Researcher: The target is a bacterial excisionase, or possibly one domain of it, and the binder is a nanobody.

Target sequence: MTTRYVRIVKFVAETGYTARAVETKIHRGVWIEGKHYRRAPDGCIHIDMEEYTKWVESRHQAGFDQKAAA

Starting nanobody: EVQLVESGGGLVQAGGSLRLSCAASGSPLRIVLQRWYRQAPGKQRELVASINILGTKKYVDSVKGRFTISRDNAENTLYLQMNSLKPEDTAVYYCWDLAPGDSDPSYWGQGTQVTVSS

Here is the predicted structure of the unmutated complex.
């Protein structure tokens, strides 16, 4: 079981994203501070795994083949 | 290049069980988000079950309590255990896997036929 908040190094190791891909999503505002990631008291960025999974699920097939058959 | 291969389909009588498997060739399955879909003759493809990286499982109402999605990370295999099968479960079943990256593309398997006779 993955814990709710993980540092980027663990996130990369578990998901298969590269560190660069993660940093790009953060810098471009695709992921939002206080929602998808937070700075911990030690200054390191942590990914909120619950918000990440909601985000990725919302981007991929907002439902299944529900569009009109024609 | 990732290719997903389903297996475990076949003909079974109503009330029976089947276990579907999905394995990747070329690279390991990702663990971020995986799904099973099915398409019955003359119908649109529909979501059946999903499992995410947190282990959260979701099912369409028609299969709740009968089907179980699971993953074996050591074997890099996704499963669908189908119990108490009904004729309306007859369909081609497809596995689906997400590849995390810049665009987060998804991949489909070729499908395995499940036929439930009454």
């Amino acid at each position: 079981m993955t814990t709710r908040y993980v540092r980027i190094v663990k996130f990369v190791a578990e998901t298969g994203y590269t560190a660069r891909a993660v940093e790009t999503k953060i810098h471009r505002g695709v992921w939002i501070e206080g929602k998808h990631y937070r700075r911990a008291p030690d200054g390191c960025i942590h990914i909120d795994m619950e918000e990440y999974t909601k985000w990725v699920e919302s981007r991929h097939q907002a439902g299944f083949d529900q569009k009109a058959a024609a | 290049e990732v290719q997903l291969v389903e297996s475990g389909g076949g003909l079974v009588q109503a009330g029976g069980s089947l276990r579907l498997s999905c394995a990747a060739s070329g690279s390991p399955l990702r663990i971020v988000l995986q799904r099973w879909y099915r398409q019955a003759p003359g119908k649109q493809r529909e979501l059946v079950a999903s499992i995410n990286i947190l282990g959260t499982k979701k099912y369409v109402d028609s299969v709740k309590g009968r089907f179980t999605i699971s993953r074996d990370n050591a074997e890099n295999t996704l499963y669908l255990q189908m119990n108490s099968l009904k004729p309306e479960d007859t369909a081609v079943y497809y596995c689906w896997d997400l590849a995390p990256g810049d665009s987060d593309p998804s991949y489909w398997g070729q499908g395995t036929q499940v036929t439930v006779s009454s």

What is the site like?

Modeller: It spans helices and loops, mixing the target's Thr15, Tyr17, Met49, Val56 and His60 with charged Glu14, Lys25, Glu57 and Arg59. All structures and outcomes here are computed, not measured, and real binding may differ. Numbering runs sequentially along each chain, without an antibody scheme.

Researcher: What does the nanobody edit p.Asp104Asn do in CDR3?

Modeller: It is predicted to be damaging. Asp104 forms a salt bridge with target Lys25 and hydrogen bonds with target Tyr17 and His60. Neutral asparagine only grazes target Tyr17 and Arg59. Binder Asp102 takes over the bridge, apparently without making up the loss.

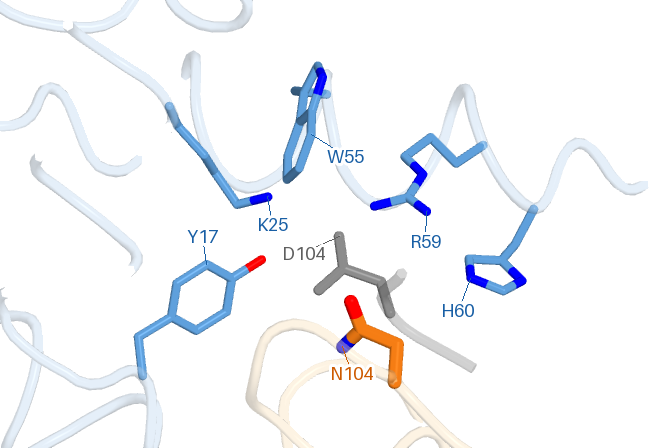
Edit p.Asp104Asn, with the old side chain gray, the new one orange, and target residues including Tyr17 and Lys25 blue. The close-ups each come from a single predicted structure, whose polar contacts are dashed; the discussion ignores those that don't recur across predictions.

Researcher: And p.Ile53Tyr/p.Trp96Tyr?

Modeller: The pair is predicted to be severely damaging. Ile53 in CDR2 rests against target Glu14, Thr15 and Met49, and Trp96 in CDR3 against target His60. The variant has no reliable placement, and the two tyrosines' effects cannot be separated.

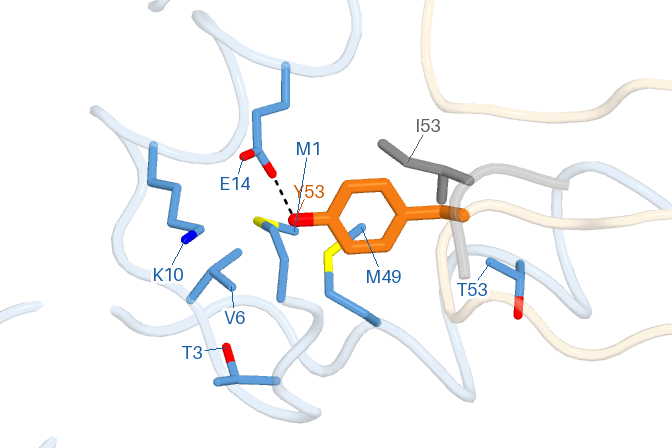
Edit p.Ile53Tyr with target Glu14, Met49 and Thr53.

Researcher: What about p.Leu33His/p.Arg35His/p.Ile53Phe?

Modeller: This is also predicted to be very damaging. In CDR1, Leu33 lies against target Glu57, and Arg35 hydrogen-bonds to the backbone of target His60. Histidine may lack arginine's reach, and phenylalanine may crowd position 53, but the new arrangement is uncertain.

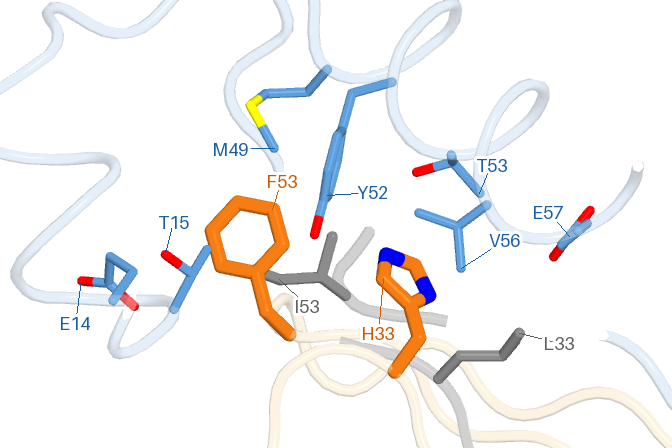
Edits p.Leu33His/p.Ile53Phe with target Glu14, Met49 and Glu57.

Researcher: How does p.Trp96Asn fare?

Modeller: It is predicted to be damaging, with no dependable docking. A small amide probably cannot replace the broad ring that meets target His60.

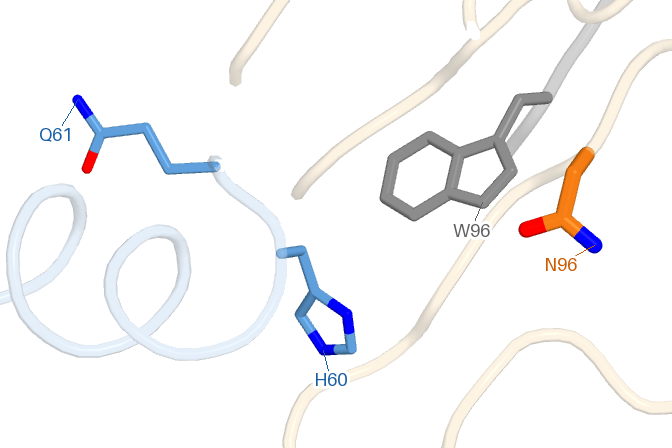
Edit p.Trp96Asn with target His60 and Gln61.

Researcher: And p.Leu33Gly?

Modeller: That edit is predicted to be highly damaging. It removes the side chain touching target Glu57 and may loosen CDR1, though the complex is too uncertain to tell.

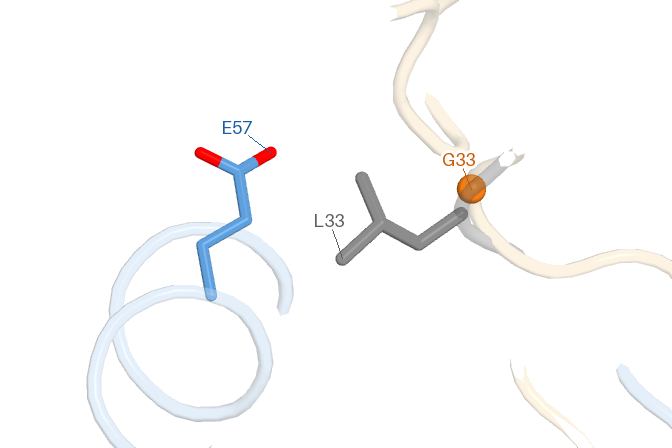
Edit p.Leu33Gly, overlaid on the earlier pose, with target Glu57.

Researcher: What of p.Ile31Gln, also in CDR1?

Modeller: It is predicted to be tolerated. Ile31 only brushes target Glu14 and glutamine finds no lasting partner, so little seems at stake. The starting design remains the reference for comparison.

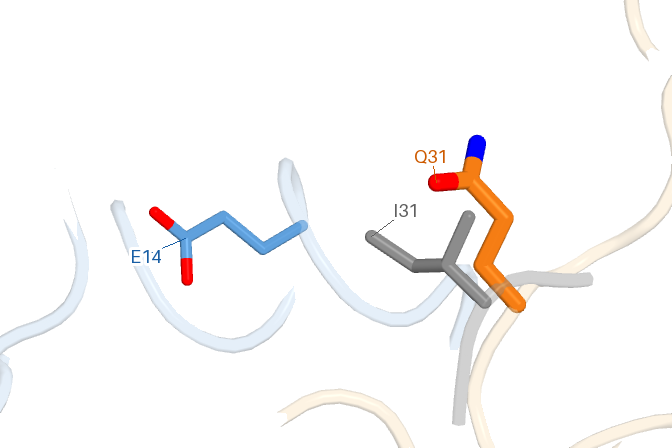
Edit p.Ile31Gln with target Glu14.

Researcher: What happens with p.Ile53Lys/p.Leu54Ser/p.Lys58Arg in CDR2?

Modeller: Together they are predicted to be severely damaging. In the reference, Ile53 and Leu54 share target Met49, Leu54 also covers target Glu50 and Thr53, and Lys58 pairs with target Glu57. Lost hydrophobic packing is a plausible cause, but there is no trustworthy pose to confirm it.

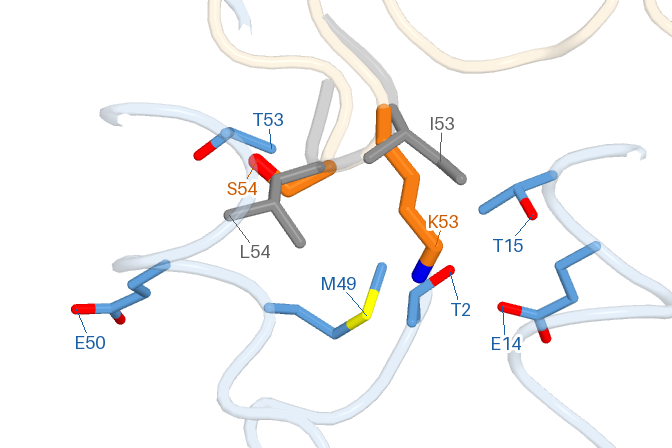
Edits p.Ile53Lys/p.Leu54Ser, overlaid on the earlier pose, with target Met49, Glu50 and Thr53.

Researcher: And p.Pro28Val in CDR1?

Modeller: This is predicted to be advantageous, and the variant becomes the reference. Neither residue holds a target contact, so removing proline may let the loop resettle. Binder Arg30 gains hydrogen bonds to the target backbone at Ala13 and Glu14, and binder Arg35 to that of target Glu57. Some contacts lapse, including binder Val32's with target Val56.

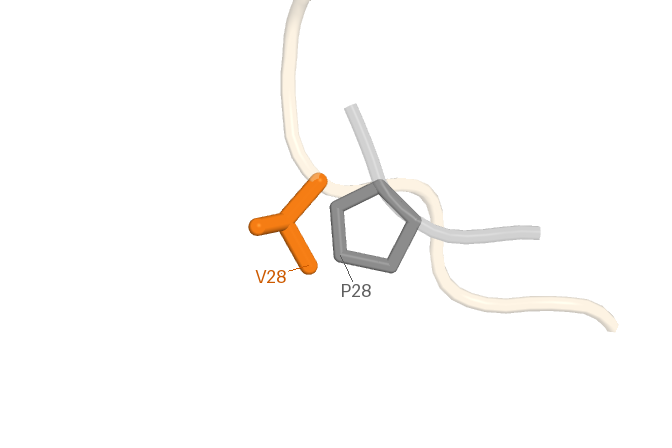
Edit p.Pro28Val, with the earlier binder overlaid on the variant's pose and no target residue nearby.

Researcher: What does p.Tyr59Ser do?

Modeller: It is predicted to be tolerated, but is not kept. Either side chain at this CDR2 position merely skims target Phe64, suggesting the ring contributes little.

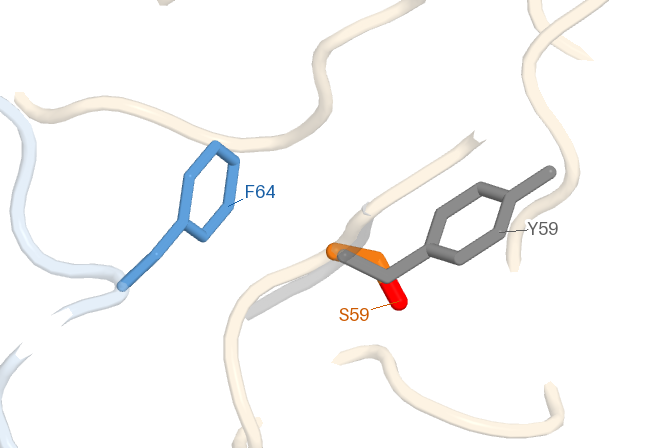
Edit p.Tyr59Ser with target Phe64.

Researcher: And p.Val32Ile in CDR1?

Modeller: It too is predicted to be tolerated, leaving the reference unchanged. The larger side chain swaps target Thr15 for target Tyr17 and Val56, apparently an even trade.

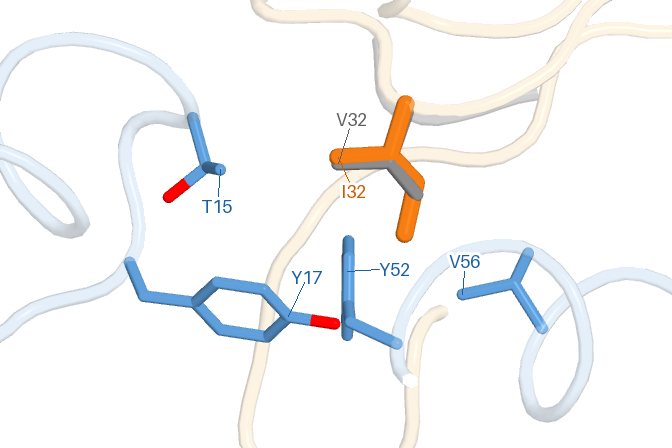
Edit p.Val32Ile with target Thr15, Tyr17, Tyr52 and Val56.

Researcher: How about p.Asn52Arg/p.Leu54Thr/p.Asp104Tyr?

Modeller: The combination is predicted to be very damaging. It replaces Asn52 in CDR2, which hydrogen-bonds to target Glu57, shortens Leu54 beside target Met49, and removes the charge bridging target Lys25 and Arg59. Any of these could matter, and the variant cannot be placed reliably.

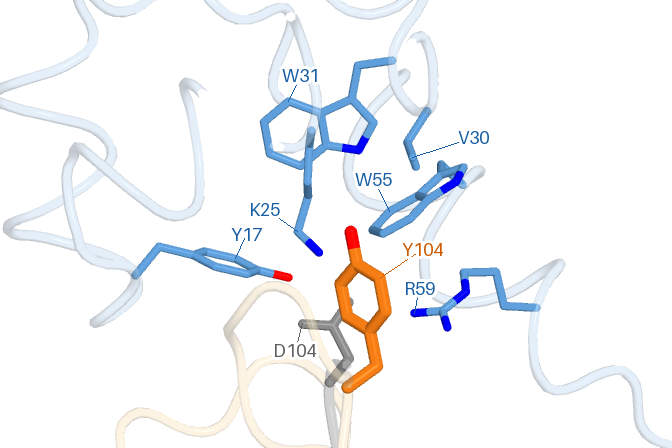
Edit p.Asp104Tyr, overlaid on the earlier pose, with target Tyr17, Lys25 and Arg59.

Researcher: And p.Val32Ile/p.Ala99Gly?

Modeller: The pair is predicted to be advantageous, and both edits join the reference. Ile32 retains valine's contact with target Thr15 and adds target Tyr52 and Val56, which suit a hydrophobic side chain. Position 99 in CDR3 has no stable contact before or after. Since isoleucine alone makes little difference, glycine may help the loops fit, by itself or in combination.

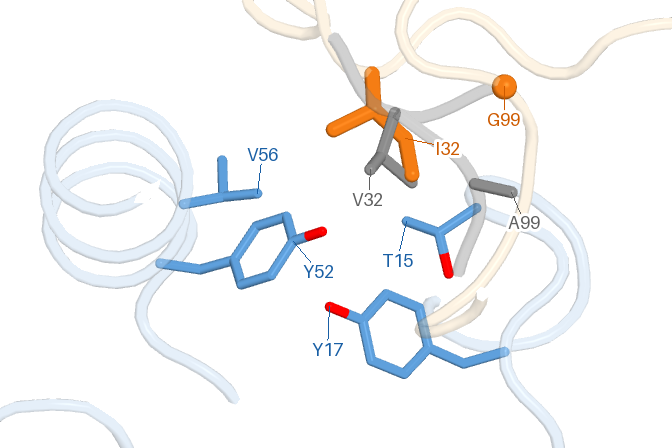
Edits p.Val32Ile/p.Ala99Gly with target Thr15, Tyr17, Tyr52 and Val56.

Researcher: What comes of p.Gln34Ala/p.Asn52Asp/p.Lys57Ile?

Modeller: This variant is predicted to be strongly damaging. Asp52 loses asparagine's hydrogen bond to target Glu57, perhaps through charge repulsion, and scarcely reaches target Thr53. Binder positions 34 and 57 have no steady target partners either way, though they could influence loop shape.

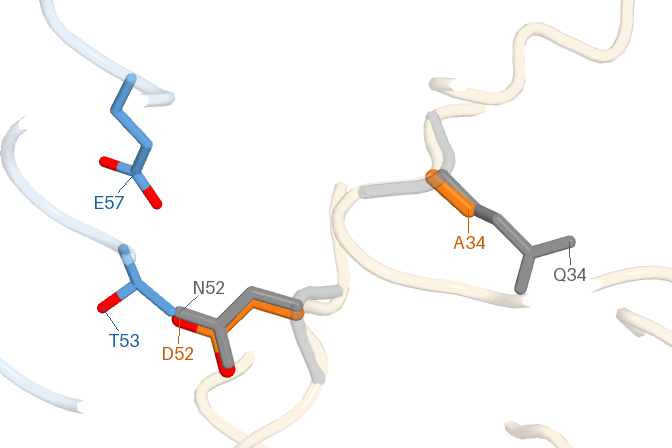
Edits p.Gln34Ala/p.Asn52Asp with target Thr53 and Glu57.

Researcher: And p.Asn52Asp/p.Lys57Ile/p.Ser103Pro?

Modeller: The set is predicted to be damaging. Asp52 still lies against target Thr53, but again lacks the bond to target Glu57, while binder Ile32 loses target Tyr52. The other edited positions stay out of contact, and no single edit can be blamed.

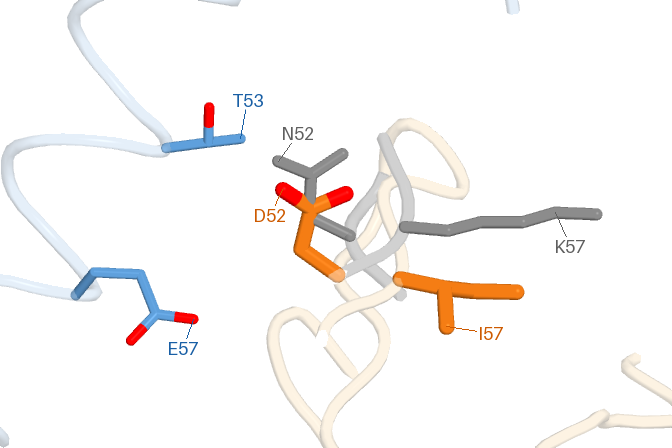
Edits p.Asn52Asp/p.Lys57Ile with target Thr53 and Glu57.

Researcher: What about p.Ser103Pro alone?

Modeller: By itself it is predicted to be damaging. Neither residue engages the target, but binder Gly101 loses its backbone hydrogen bond with target Thr15, and binder Asp102 leaves target Tyr17. Proline may force CDR3 into a less suitable shape.

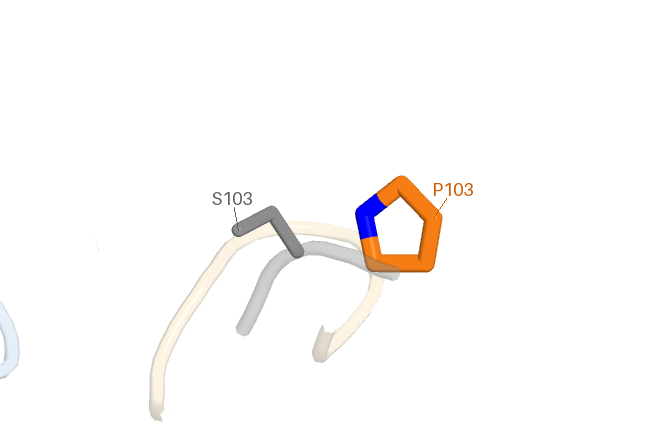
Edit p.Ser103Pro, with the earlier binder overlaid on the variant's pose and no target residue nearby.

Researcher: And p.Ile31Phe/p.Lys57Ile/p.Pro105Ile?

Modeller: These edits, one in each CDR, are predicted to be advantageous together and enter the reference. None of the positions has a steady target contact before or after, and binder Ile53 loses target Met49. The contacts do not explain the gain.

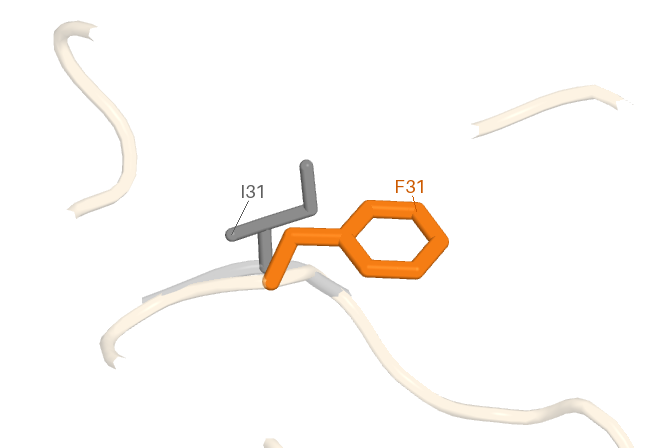
Edit p.Ile31Phe, with no target residue close enough to draw.

Researcher: What does p.Asp104Gly do?

Modeller: It is predicted to be tolerated, and the reference stands. Here Asp104 holds only a salt bridge to target Arg59, which glycine gives up. Binder Asp102 covers target Tyr17 and Lys25 in this reference, which may be why losing the charge matters less than with p.Asp104Asn in the starting design.

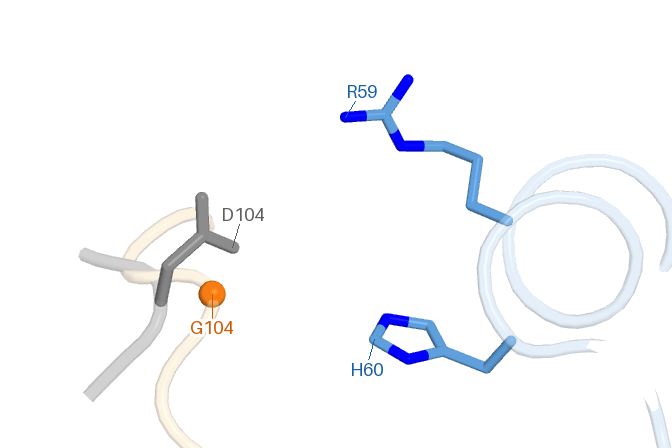
Edit p.Asp104Gly with target Arg59 and His60.

Researcher: Which design is best overall?

Modeller: The one carrying p.Pro28Val/p.Ile31Phe/p.Val32Ile/p.Lys57Ile/p.Ala99Gly/p.Pro105Ile. It is predicted to be far better than the start, with a confidently modelled interface.

Final nanobody: EVQLVESGGGLVQAGGSLRLSCAASGSVLRFILQRWYRQAPGKQRELVASINILGTIKYVDSVKGRFTISRDNAENTLYLQMNSLKPEDTAVYYCWDLGPGDSDISYWGQGTQVTVSS

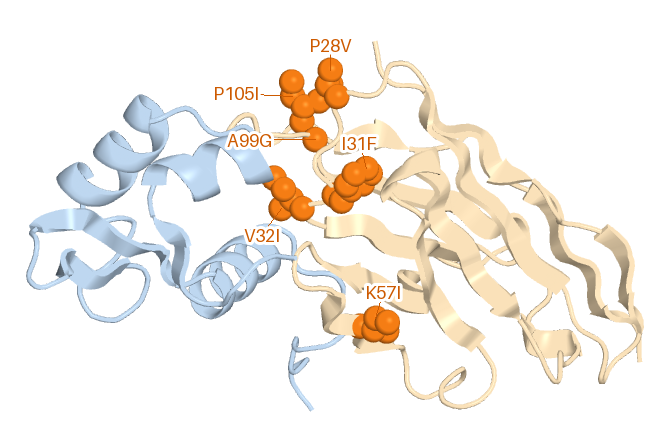
The final complex, with the target pale blue, the binder pale orange, and side chains differing from the start as orange spheres.

Researcher: What does this target want from a binder?

Modeller: The predictions favor aliphatic side chains against its helices: binder Ile32 on target Thr15, Tyr52 and Val56, Leu33 on target Glu57, Ile53 on target Glu14, and Leu54 on target Met49 and Thr53. Target His60 is met by the binder's aromatic Trp96, with Leu98 and Arg35. Single edits support Leu33 and Trp96 most directly.

Around that packing, they favor complementary polar groups: the binder's neutral Asn52 and positive Lys58 at target Glu57, Arg30 at the backbone of target Ala13, and a CDR3 aspartate facing target Lys25. Loop residues outside the interface also count, with Val28 favored, as is Gly99 alongside Ile32.

They disfavor shrinking binder Leu33 or Trp96 and placing proline at 103. Charge at binder position 52, aromatic or charged residues at 53, and small polar ones at 54 also look risky, though that evidence comes only from combined edits.